User: Two sequences to work from.
Target, a bacterial quercetin 2,3-dioxygenase: MVHYYPSEARGSAEHGWLHAKHSFSFADFYDPARMGFRSLRVINEDRIEAGKGFPTHPHKDMEIVTYVISGALEHKDSMGNGSIINPGDVQYMSAGSGVLHSEFNHSQSGLTHLLQIWILPDKANYQPRYNQKSFSEDDKKNKLKLVVSGNEKEKDVIHVRQDVFLFTSFLDAGEVLEYKTNPKRGLWLQMVRGHLNVNNQKMNAGDAIFTQGESALKIKSEKDAEFLLFDLG
Starting binder, a 75-residue miniprotein: RRFFFFDEIDDDMVETFKAFIDEFLENNDDLSEEFKDQVEEYKDKLEDKDSDNLEELLKLLFRFDPLLKYFFPFI

The two are predicted to dock like this:
């Protein structure tokens, strides 16, 4: 069964310099029907004002993926890492037994726009680790580019500690992609921008569609689009 | 009811939270002495690994800065 989740049904939060949408229950947004989807617990779409961000804070037993849409995010953590995450980068932090980090908009003049994604790890108390990789527009154009995988056999991806595949795509208007997976798995497609038709459902920026049981999507672009596709065990 | 990992408080979590509290107190110069004393008291109690103490500490911090809820889902 295919389910449509319109952008306007997401939780909305405005905190001065932070403009956020929550796909699942988070902070002051609570919807008992939207606690997560399989191992996927958080998809937050954040817009962070210039020079602002989240000061040092803890995480434990969470696989955290950041996808920067525009701007630049500055990260520092208790493992000794410091990095700038640019558009086209995928950042990964496995908090494991415990980590502290900060996250600031690196730009002094513009917004940083990103997706923050939390995935449950497949066990507790992993040793914390960090990875970051860049993926070009050509890698994503009119295809599903695998960027994160729980399968250690996958090459040139960020490896995560959970049975998940994450794809990104730039899909030009008129182009079509099809994706099918094992019926025991779940799919979640998250729009970033543009217009898609997915299994005859019109989709706009911020919308999602998800399935389980017959986990198959036919994805047609109506207007140049960017989206993420999760395939979850 | 509340989805939070406080039921599995271990030594690593206590260590991480104490480090967070130390940095929080260091980075917020305008805190009252009463508030600092309360936070320090709950920080010391983290070694008891009692989820009620952790919940009270988080409620105290959230009254100061509600954005801290973004780091601690479902309190």
């Amino acid at each position: 069964m295919v389910h449509y989740y319109p952008s306007e049904a997401r939780g909305s939060a405005e905190h001065g310099w932070l403009h956020a949408k929550h796909s699942f229950s988070f902070a002051d947004f609570y919807d008992p029907a939207r606690m997560g989807f399989r191992s996927l617990r958080v998809i937050n779409e954040d817009r962070i004002e210039a020079g602002k961000g989240f000061p040092t804070h803890p995480h434990k037993d969470m696989e955290i993926v950041t996808y920067v849409i525009s701007g630049a995010l500055e990260h520092k953590d208790s493992m000794g890492n410091g990095s700038i995450i640019n558009p086209g980068d995928v950042q990964y932090m496995s908090a494991g037994s415990g980590v502290l980090h900060s996250e600031f908009n690196h730009s002094q003049s513009g917004l940083t726009h990103l997706l923050q994604i939390w995935i449950l790890p497949d066990k507790a108390n992993y040793q914390p680790r960090y990875n970051q990789k860049s993926f070009s527009e050509d890698d994503k154009k009119n295809k599903l580019k695998l960027v994160v995988s729980g399968n250690e056999k996958e090459k040139d991806v960020i490896h995560v500690r959970q049975d998940v595949f994450l794809f990104t795509s730039f899909l030009d208007a008129g182009e079509v992609l099809e994706y099918k997976t094992n019926p025991k798995r779940g799919l979640w497609l998250q729009m970033v921008r543009g217009h898609l038709n997915v299994n005859n459902q019109k989709m706009n920026a911020g919308d999602a569609i998800f399935t389980q049981g017959e986990s198959a999507l036919k994805i047609k672009s109506e207007k140049d689009a960017e989206f993420l596709l999760f395939d979850l065990g | 009811r509340r989805f939070f990992f406080f039921d599995e408080i271990d030594d690593d979590m206590v260590e991480t939270f104490k480090a967070f509290i130390d940095e929080f107190l260091e980075n917020n110069d305008d805190l009252s002495e009463e508030f600092k004393d309360q936070v320090e008291e709950y920080k010391d109690k983290l070694e008891d690994k009692d989820s009620d103490n952790l919940e009270e500490l988080l409620k105290l911090l959230f009254r100061f800065d509600p954005l801290l809820k973004y780091f601690f889902p479902f309190i």
Which part of the target does the binder cover?

Expert: A greasy, aromatic groove with a polar rim. The target's His15, Trp17, Leu18, Phe26 and Phe54 face the binder's helix 4, around Leu67, Tyr70 and Phe71. The target's His57, Pro58, Gly98 and Leu100 face helix 1, around Thr16 and Phe20. At the rim, the target's Lys60 pairs with the binder's Asp10, and its Asp28 with the binder's Lys69. All of this, structures and outcomes alike, is computed by models; no experiment has tested it.

User: The first trial makes two swaps, p.Phe20Leu on helix 1 and p.Leu67Val on helix 4. What happens?

Expert: Predicted affinity falls sharply, so the template stays as it is. Phe20 lies on the target's His57 and Pro58, and Leu67 on His15 and Trp17. The variant has no reliable modelled pose, so its new contacts can't be read. Both swaps shrink a greasy side chain, which may leave the groove underfilled, but the trial can't separate them.

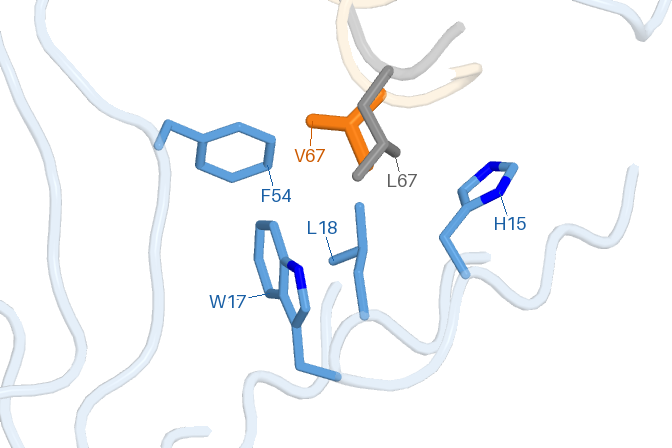
p.Leu67Val beside the target's His15, Trp17, Leu18 and Phe54 (old side chain gray, new one orange, target blue). Each close-up shows one of several predicted models, with close polar atoms joined by dashes; the description keeps to bonds found in a majority of the models.

User: Next is p.Asp12Asn, at the start of helix 1.

Expert: This swap is expected to help, and it joins the template. Asp12 only touches the target's Ser97. Asn12 keeps that contact and adds a hydrogen bond to the target's Asn125, while the binder's Thr16 gains one to the backbone of Ser97. A neutral amide probably suits this polar patch better than a negative charge.

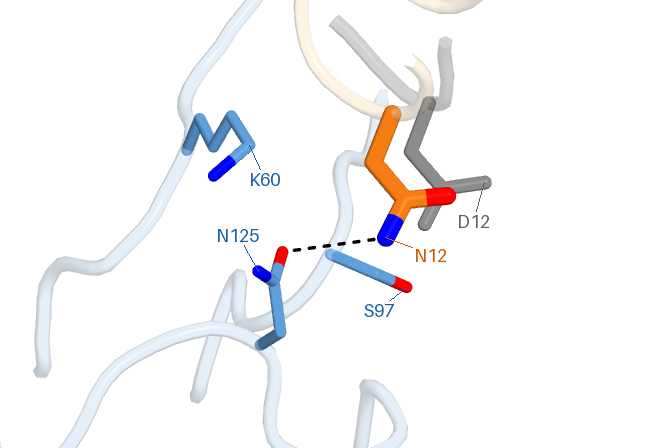
p.Asp12Asn beside the target's Lys60, Ser97 and Asn125.

User: Now p.Arg1Ile, in the loop at the N-terminus, together with p.Phe20His.

Expert: The modelled interaction gets much weaker, and the template holds. Arg1 has no lasting contact to lose, whereas Phe20 covers the target's His57 and Pro58. Again the variant's pose is too uncertain to interpret. Histidine is smaller and more polar than phenylalanine, a plausible handicap here, though Arg1Ile changes at the same time.

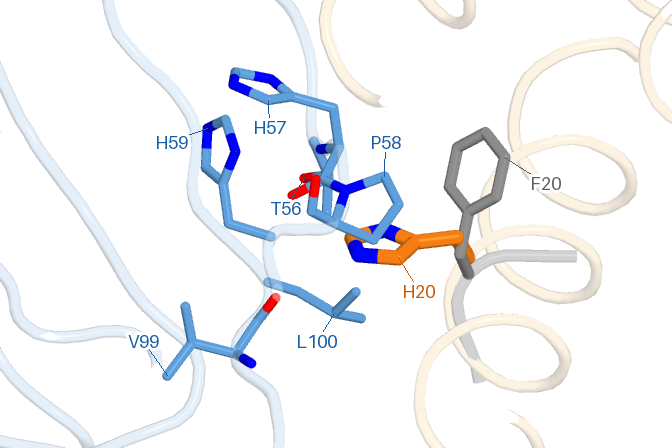
p.Phe20His, laid onto the earlier design's pose, near the target's Thr56, His57, Pro58 and Leu100.

User: What do p.Arg1Tyr and p.Tyr70Leu do, the second in the middle of helix 4?

Expert: Predicted affinity falls, and neither swap is kept. Residue 1 lacks a steady contact before and after. Tyr70 reaches the target's Ala13, His15, Leu18, His22, Phe26 and Ala27, with a hydrogen bond to His15; Leu70 touches only Phe26 and Phe54. The likely reason is that leucine has neither the ring nor the hydroxyl to replace those contacts.

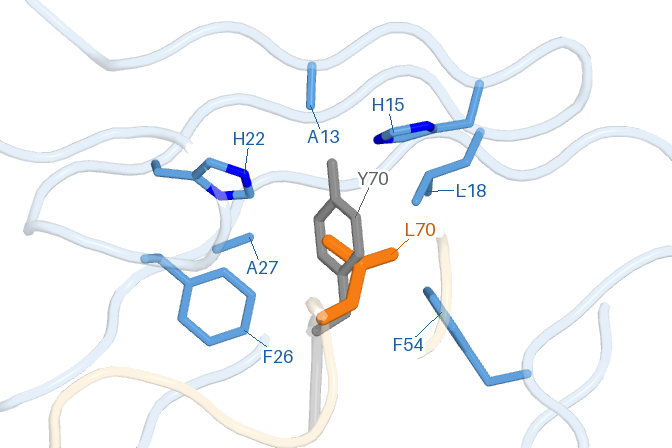
p.Tyr70Leu among the target's Ala13, His15, Leu18, His22, Phe26 and Phe54.

User: Then three swaps at once: p.Asp10Ile in the loop before helix 1, p.Ala19Ser on helix 1 and p.Phe71Leu on helix 4.

Expert: Together they are expected to hurt badly, so the template is unchanged. Asp10 loses its salt bridge to the target's Lys60 and its hydrogen bond to Asn125, and Ile10 finds no steady partner. Residue 19 stays at the fringe near Leu100, and Leu71 still meets Phe54 and His57. The binder also shifts, and Asn12 lets go of Ser97 and Asn125. Losing the charge at position 10 may matter most, but that isn't isolated.

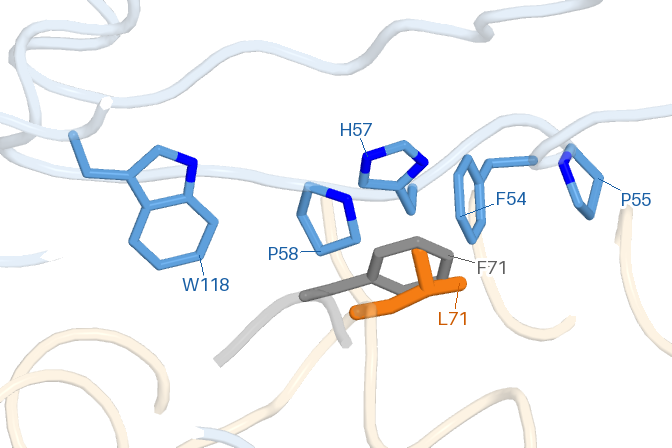
p.Phe71Leu beside the target's Phe54, Pro55, His57, Pro58 and Trp118.

User: How about p.Phe17Tyr on helix 1 with p.Phe71Met on helix 4?

Expert: The modelled interaction gets stronger, and both swaps enter the template. Phe17 has no steady contact, while Tyr17 rests on the target's Pro58. Met71 keeps Phe54 and His57 and adds Pro55. Methionine's flexible chain may follow that surface more closely, but the gain belongs to the pair.

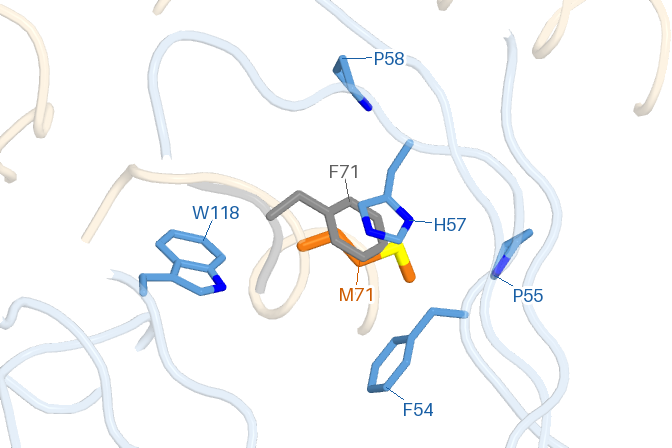
p.Phe71Met beside the target's Phe54, Pro55, His57, Pro58 and Trp118.

User: From that template, p.Asn12Trp.

Expert: A large predicted loss, so Asn12 remains. Its contact with the target's Ser97 and its hydrogen bond to Asn125 both disappear. Trp12 lands instead on Pro58, Gly98, Val99 and Leu100, and the binder's Asp10 and Thr16 each lose a hydrogen bond. The bulky ring seems to gain greasy contact at the expense of the polar network.

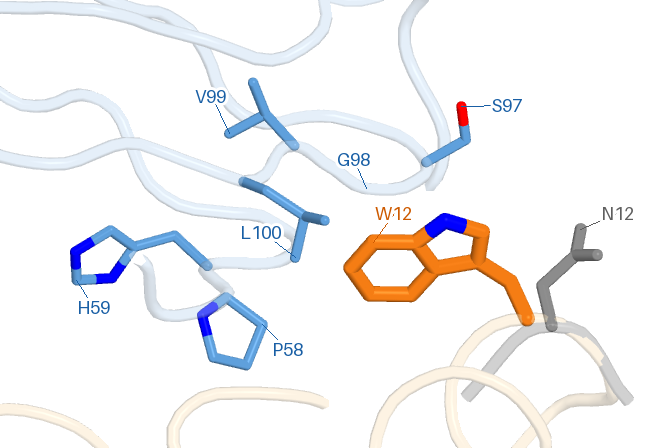
p.Asn12Trp, with the old binder laid onto the new pose, near the target's Pro58, Ser97, Gly98 and Leu100.

User: Three swaps again: p.Met13Leu and p.Thr16Ile on helix 1, and p.Leu67Ile on helix 4.

Expert: Predicted affinity rises, and all three are carried forward. Leu13 stays against the target's Lys60, as Met13 did. Thr16 gives up its hydrogen bond to the Ser97 backbone, but Ile16 covers Pro58, Gly98, Val99 and Leu100. Ile67 keeps His15 and Trp17 and adds Leu18. More greasy contact is the probable reason, with no way to share out the credit.

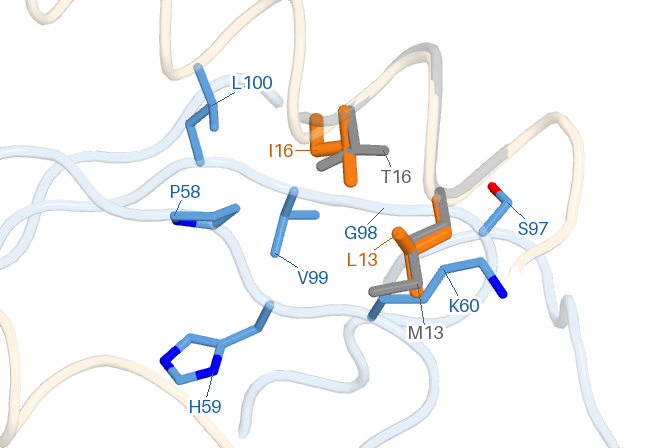
p.Thr16Ile and p.Met13Leu beside the target's Pro58, Lys60, Gly98, Val99 and Leu100.

User: And p.Ile75Leu, at the C-terminal end?

Expert: No real change is predicted, so Ile75 stays. Both side chains touch the target's Ser25 and Phe26; leucine trades Met35 for Tyr30. The two are the same size and equally greasy, which fits the even result.

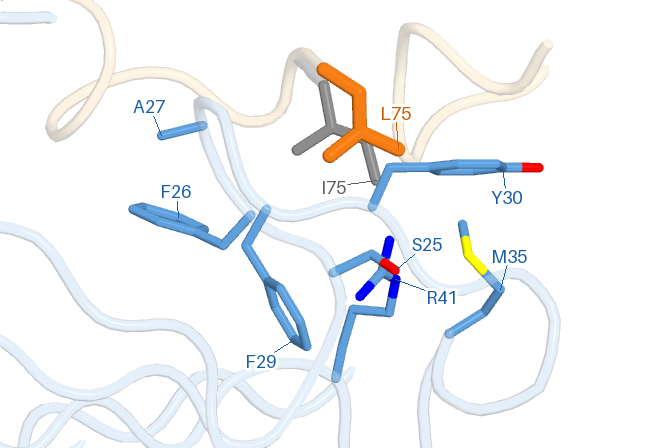
p.Ile75Leu near the target's Ser25, Phe26, Tyr30 and Met35.

User: What does p.Glu23Arg do, further along helix 1?

Expert: Predicted affinity holds level, and the template keeps Glu23. Glutamate has a hydrogen bond to the target's Thr56; arginine loses it but still lies against the same residue. That bond apparently adds little.

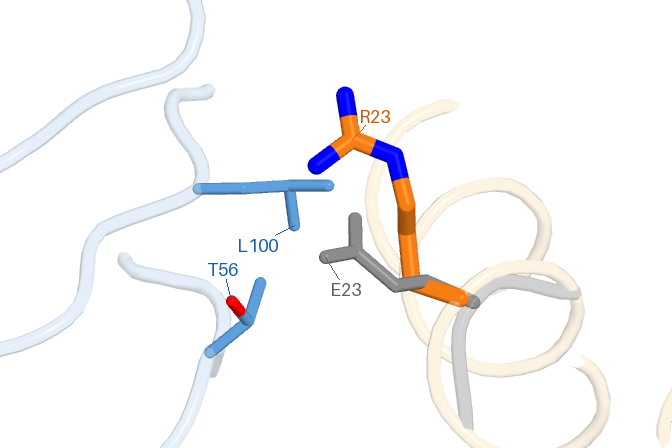
p.Glu23Arg beside the target's Thr56 and Leu100.

User: Now two loop swaps, p.Phe5Tyr near the N-terminus and p.Phe72His after helix 4.

Expert: They are expected to hurt, and neither is adopted. Phe5 sits among the target's Phe26, Met62 and Trp118, while Tyr5 keeps only Met62. Phe72 rests on Pro58, and His72 makes just fleeting contacts. Both swaps add polarity in greasy surroundings, a reasonable explanation for the pair but not for either alone.

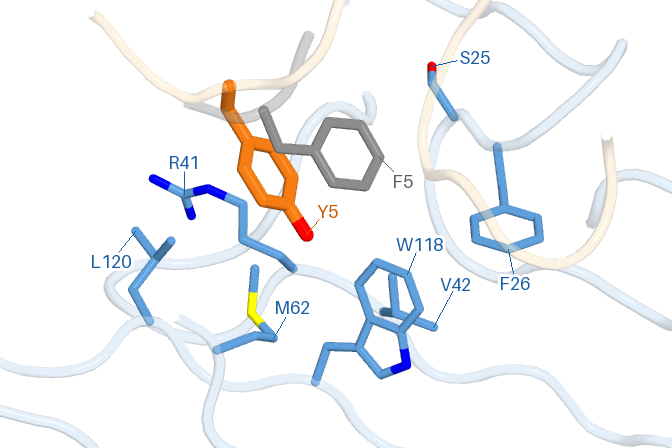
p.Phe5Tyr near the target's Phe26, Met62 and Trp118.

User: Take p.Lys69Met, on helix 4.

Expert: The modelled interaction neither strengthens nor weakens, and Lys69 stays. Its salt bridge to the target's Asp28 goes, yet Met69 still touches Asp28 and adds Ala27. The new greasy contact may offset the lost charge pair.

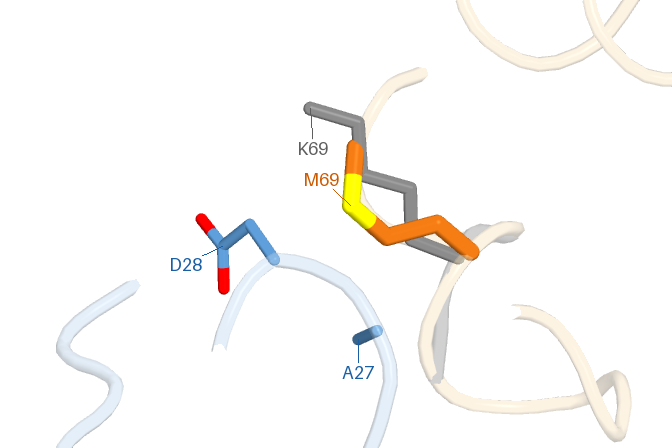
p.Lys69Met beside the target's Ala27 and Asp28.

User: Three more together: p.Ile67Gln, p.Lys69Leu and p.Phe72Trp.

Expert: Predicted affinity drops, so the template stands. Gln67 gains a hydrogen bond to the target's Trp17 but loses Leu18. Leu69 swaps the Asp28 salt bridge for contact with Ala27, and Trp72 stays on Pro58. Elsewhere, the binder's Phe3 loses Tyr30 and Phe5 loses Phe26. A polar side chain at 67 is one suspect, though the trial doesn't single it out.

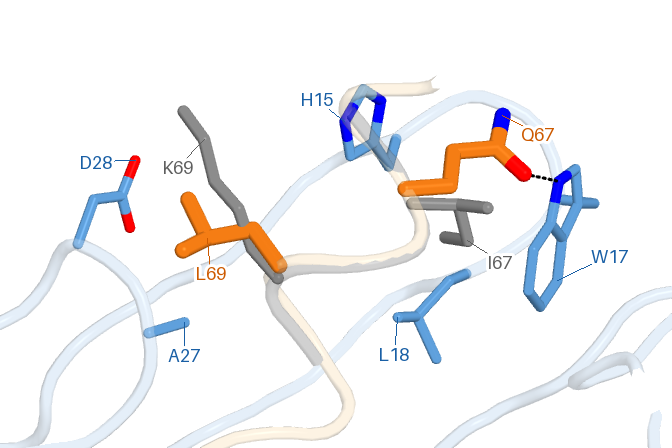
p.Ile67Gln and p.Lys69Leu near the target's His15, Trp17, Leu18 and Asp28.

User: What of p.Leu13Phe, p.Ala19Arg and p.Met71Lys?

Expert: The trio comes out about even with the template, which isn't updated. Phe13 still meets the target's Lys60, and Arg19 stays at the edge. Lys71 loses Pro55 but gains a salt bridge to Glu103 and a hydrogen bond to Gln116. Those polar gains may balance the contacts lost, including Phe3 on Tyr30.

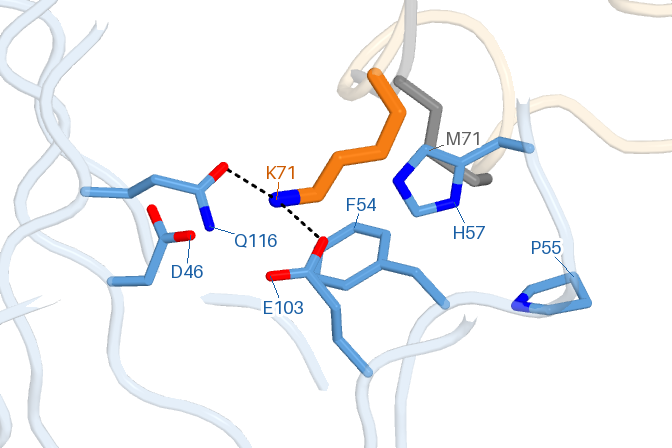
p.Met71Lys near the target's Phe54, Pro55, His57, Glu103 and Gln116.

User: Next, p.Ile16Val with p.Lys69Gln.

Expert: Predicted affinity barely moves, and neither swap is taken up. Val16 touches the same four target residues as Ile16: Pro58, Gly98, Val99 and Leu100. Gln69 loses the salt bridge to Asp28 and rests on Ala27. Valine is only slightly smaller and just as greasy, in keeping with the result.

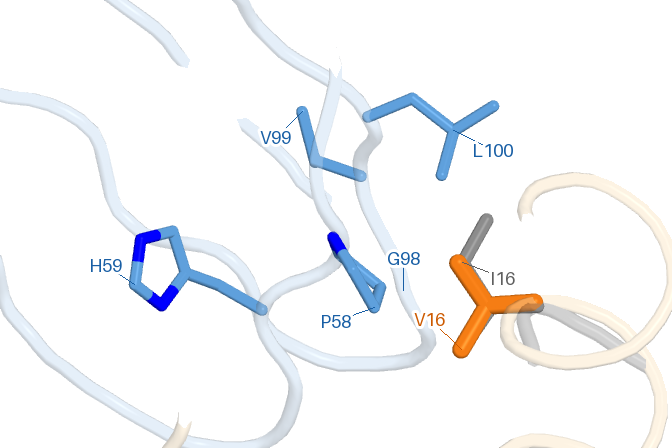
p.Ile16Val beside the target's Pro58, Gly98, Val99 and Leu100.

User: And p.Ile16Phe with p.Ile67Glu?

Expert: The modelled interaction gets far weaker, and the template is kept. Phe16 loses the target's Pro58. Glu67 makes a hydrogen bond to Trp17 but gives up His15 and Leu18, and the binder's Asp10 loses its salt bridge to Lys60. A charge among greasy neighbors and a bulkier ring at 16 are both plausible culprits.

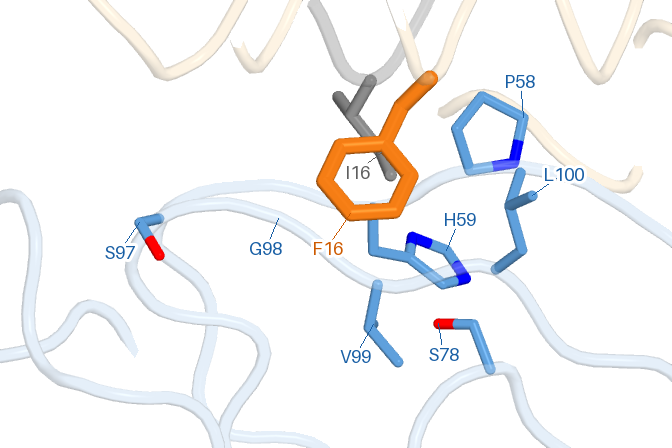
p.Ile16Phe near the target's Pro58, Ser97, Gly98, Val99 and Leu100.

User: Then p.Leu13Ile with p.Lys69Gln.

Expert: This pair is expected to hurt, so it is set aside. Ile13 touches the target's Lys60 just as Leu13 does, and Gln69 again trades Asp28 for Ala27. Phe3 and Phe5 lose Tyr30 and Phe26. Since Lys69Gln also appears in the even trial with Ile16Val, suspicion leans toward Leu13Ile, but its own contacts don't explain the drop.

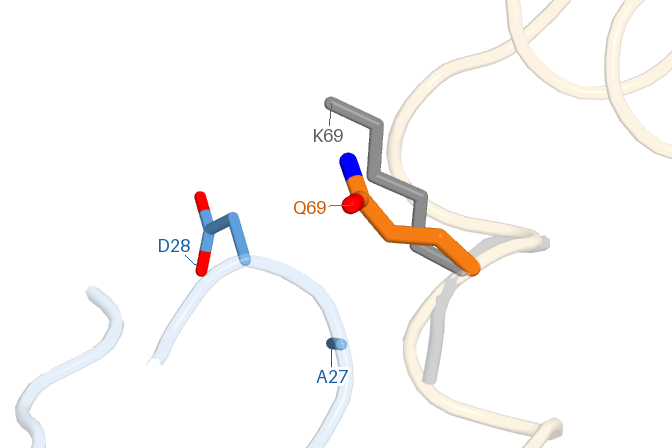
p.Lys69Gln beside the target's Ala27 and Asp28.

User: That covers every trial. Which design comes out on top?

Expert: The template carrying p.Asp12Asn, p.Met13Leu, p.Thr16Ile, p.Phe17Tyr, p.Leu67Ile and p.Phe71Met. Its predicted affinity is far above that of the starting binder.
Best design: RRFFFFDEIDDNLVEIYKAFIDEFLENNDDLSEEFKDQVEEYKDKLEDKDSDNLEELLKLLFRFDPILKYMFPFI

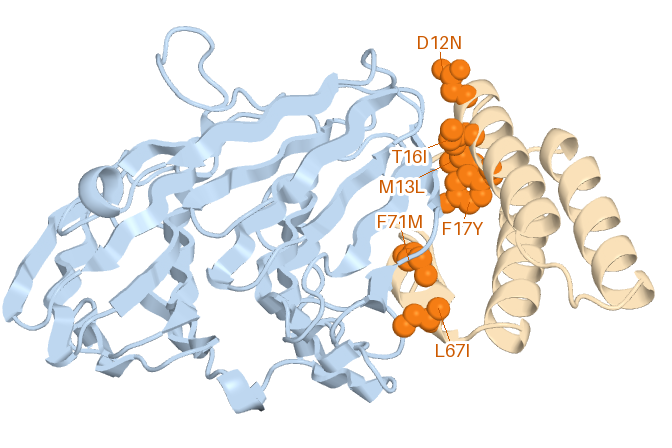
The whole complex, target pale blue and binder pale orange, with the side chains that differ from the start as orange spheres.

User: So what does this target want from a binder?

Expert: The predictions favor a greasy core with a few well-placed polar groups. On helix 1, position 16 suits a mid-sized greasy side chain, isoleucine or valine, against the target's Pro58, Val99 and Leu100; phenylalanine appears only in a losing pair. Phe20 looks worth keeping, since both trials that replace it fail badly, each with a second swap. On helix 4, position 67 favors isoleucine near His15, Trp17 and Leu18; the trials with glutamine or glutamate there both lose. Tyr70 appears to need its ring and hydroxyl, and Phe5 and Phe72 are best left aromatic and greasy, though each was changed alongside others.

The clearest polar lesson is position 12, tested alone both times: asparagine helps beside Ser97 and Asn125, and tryptophan hurts. Asp10 is worth keeping opposite Lys60, with less certainty. Positions 23, 69 and 75 look forgiving, as single swaps there change little. Avoid bulk at 12, charge at 67, and trading away the aromatic side chains that line the groove.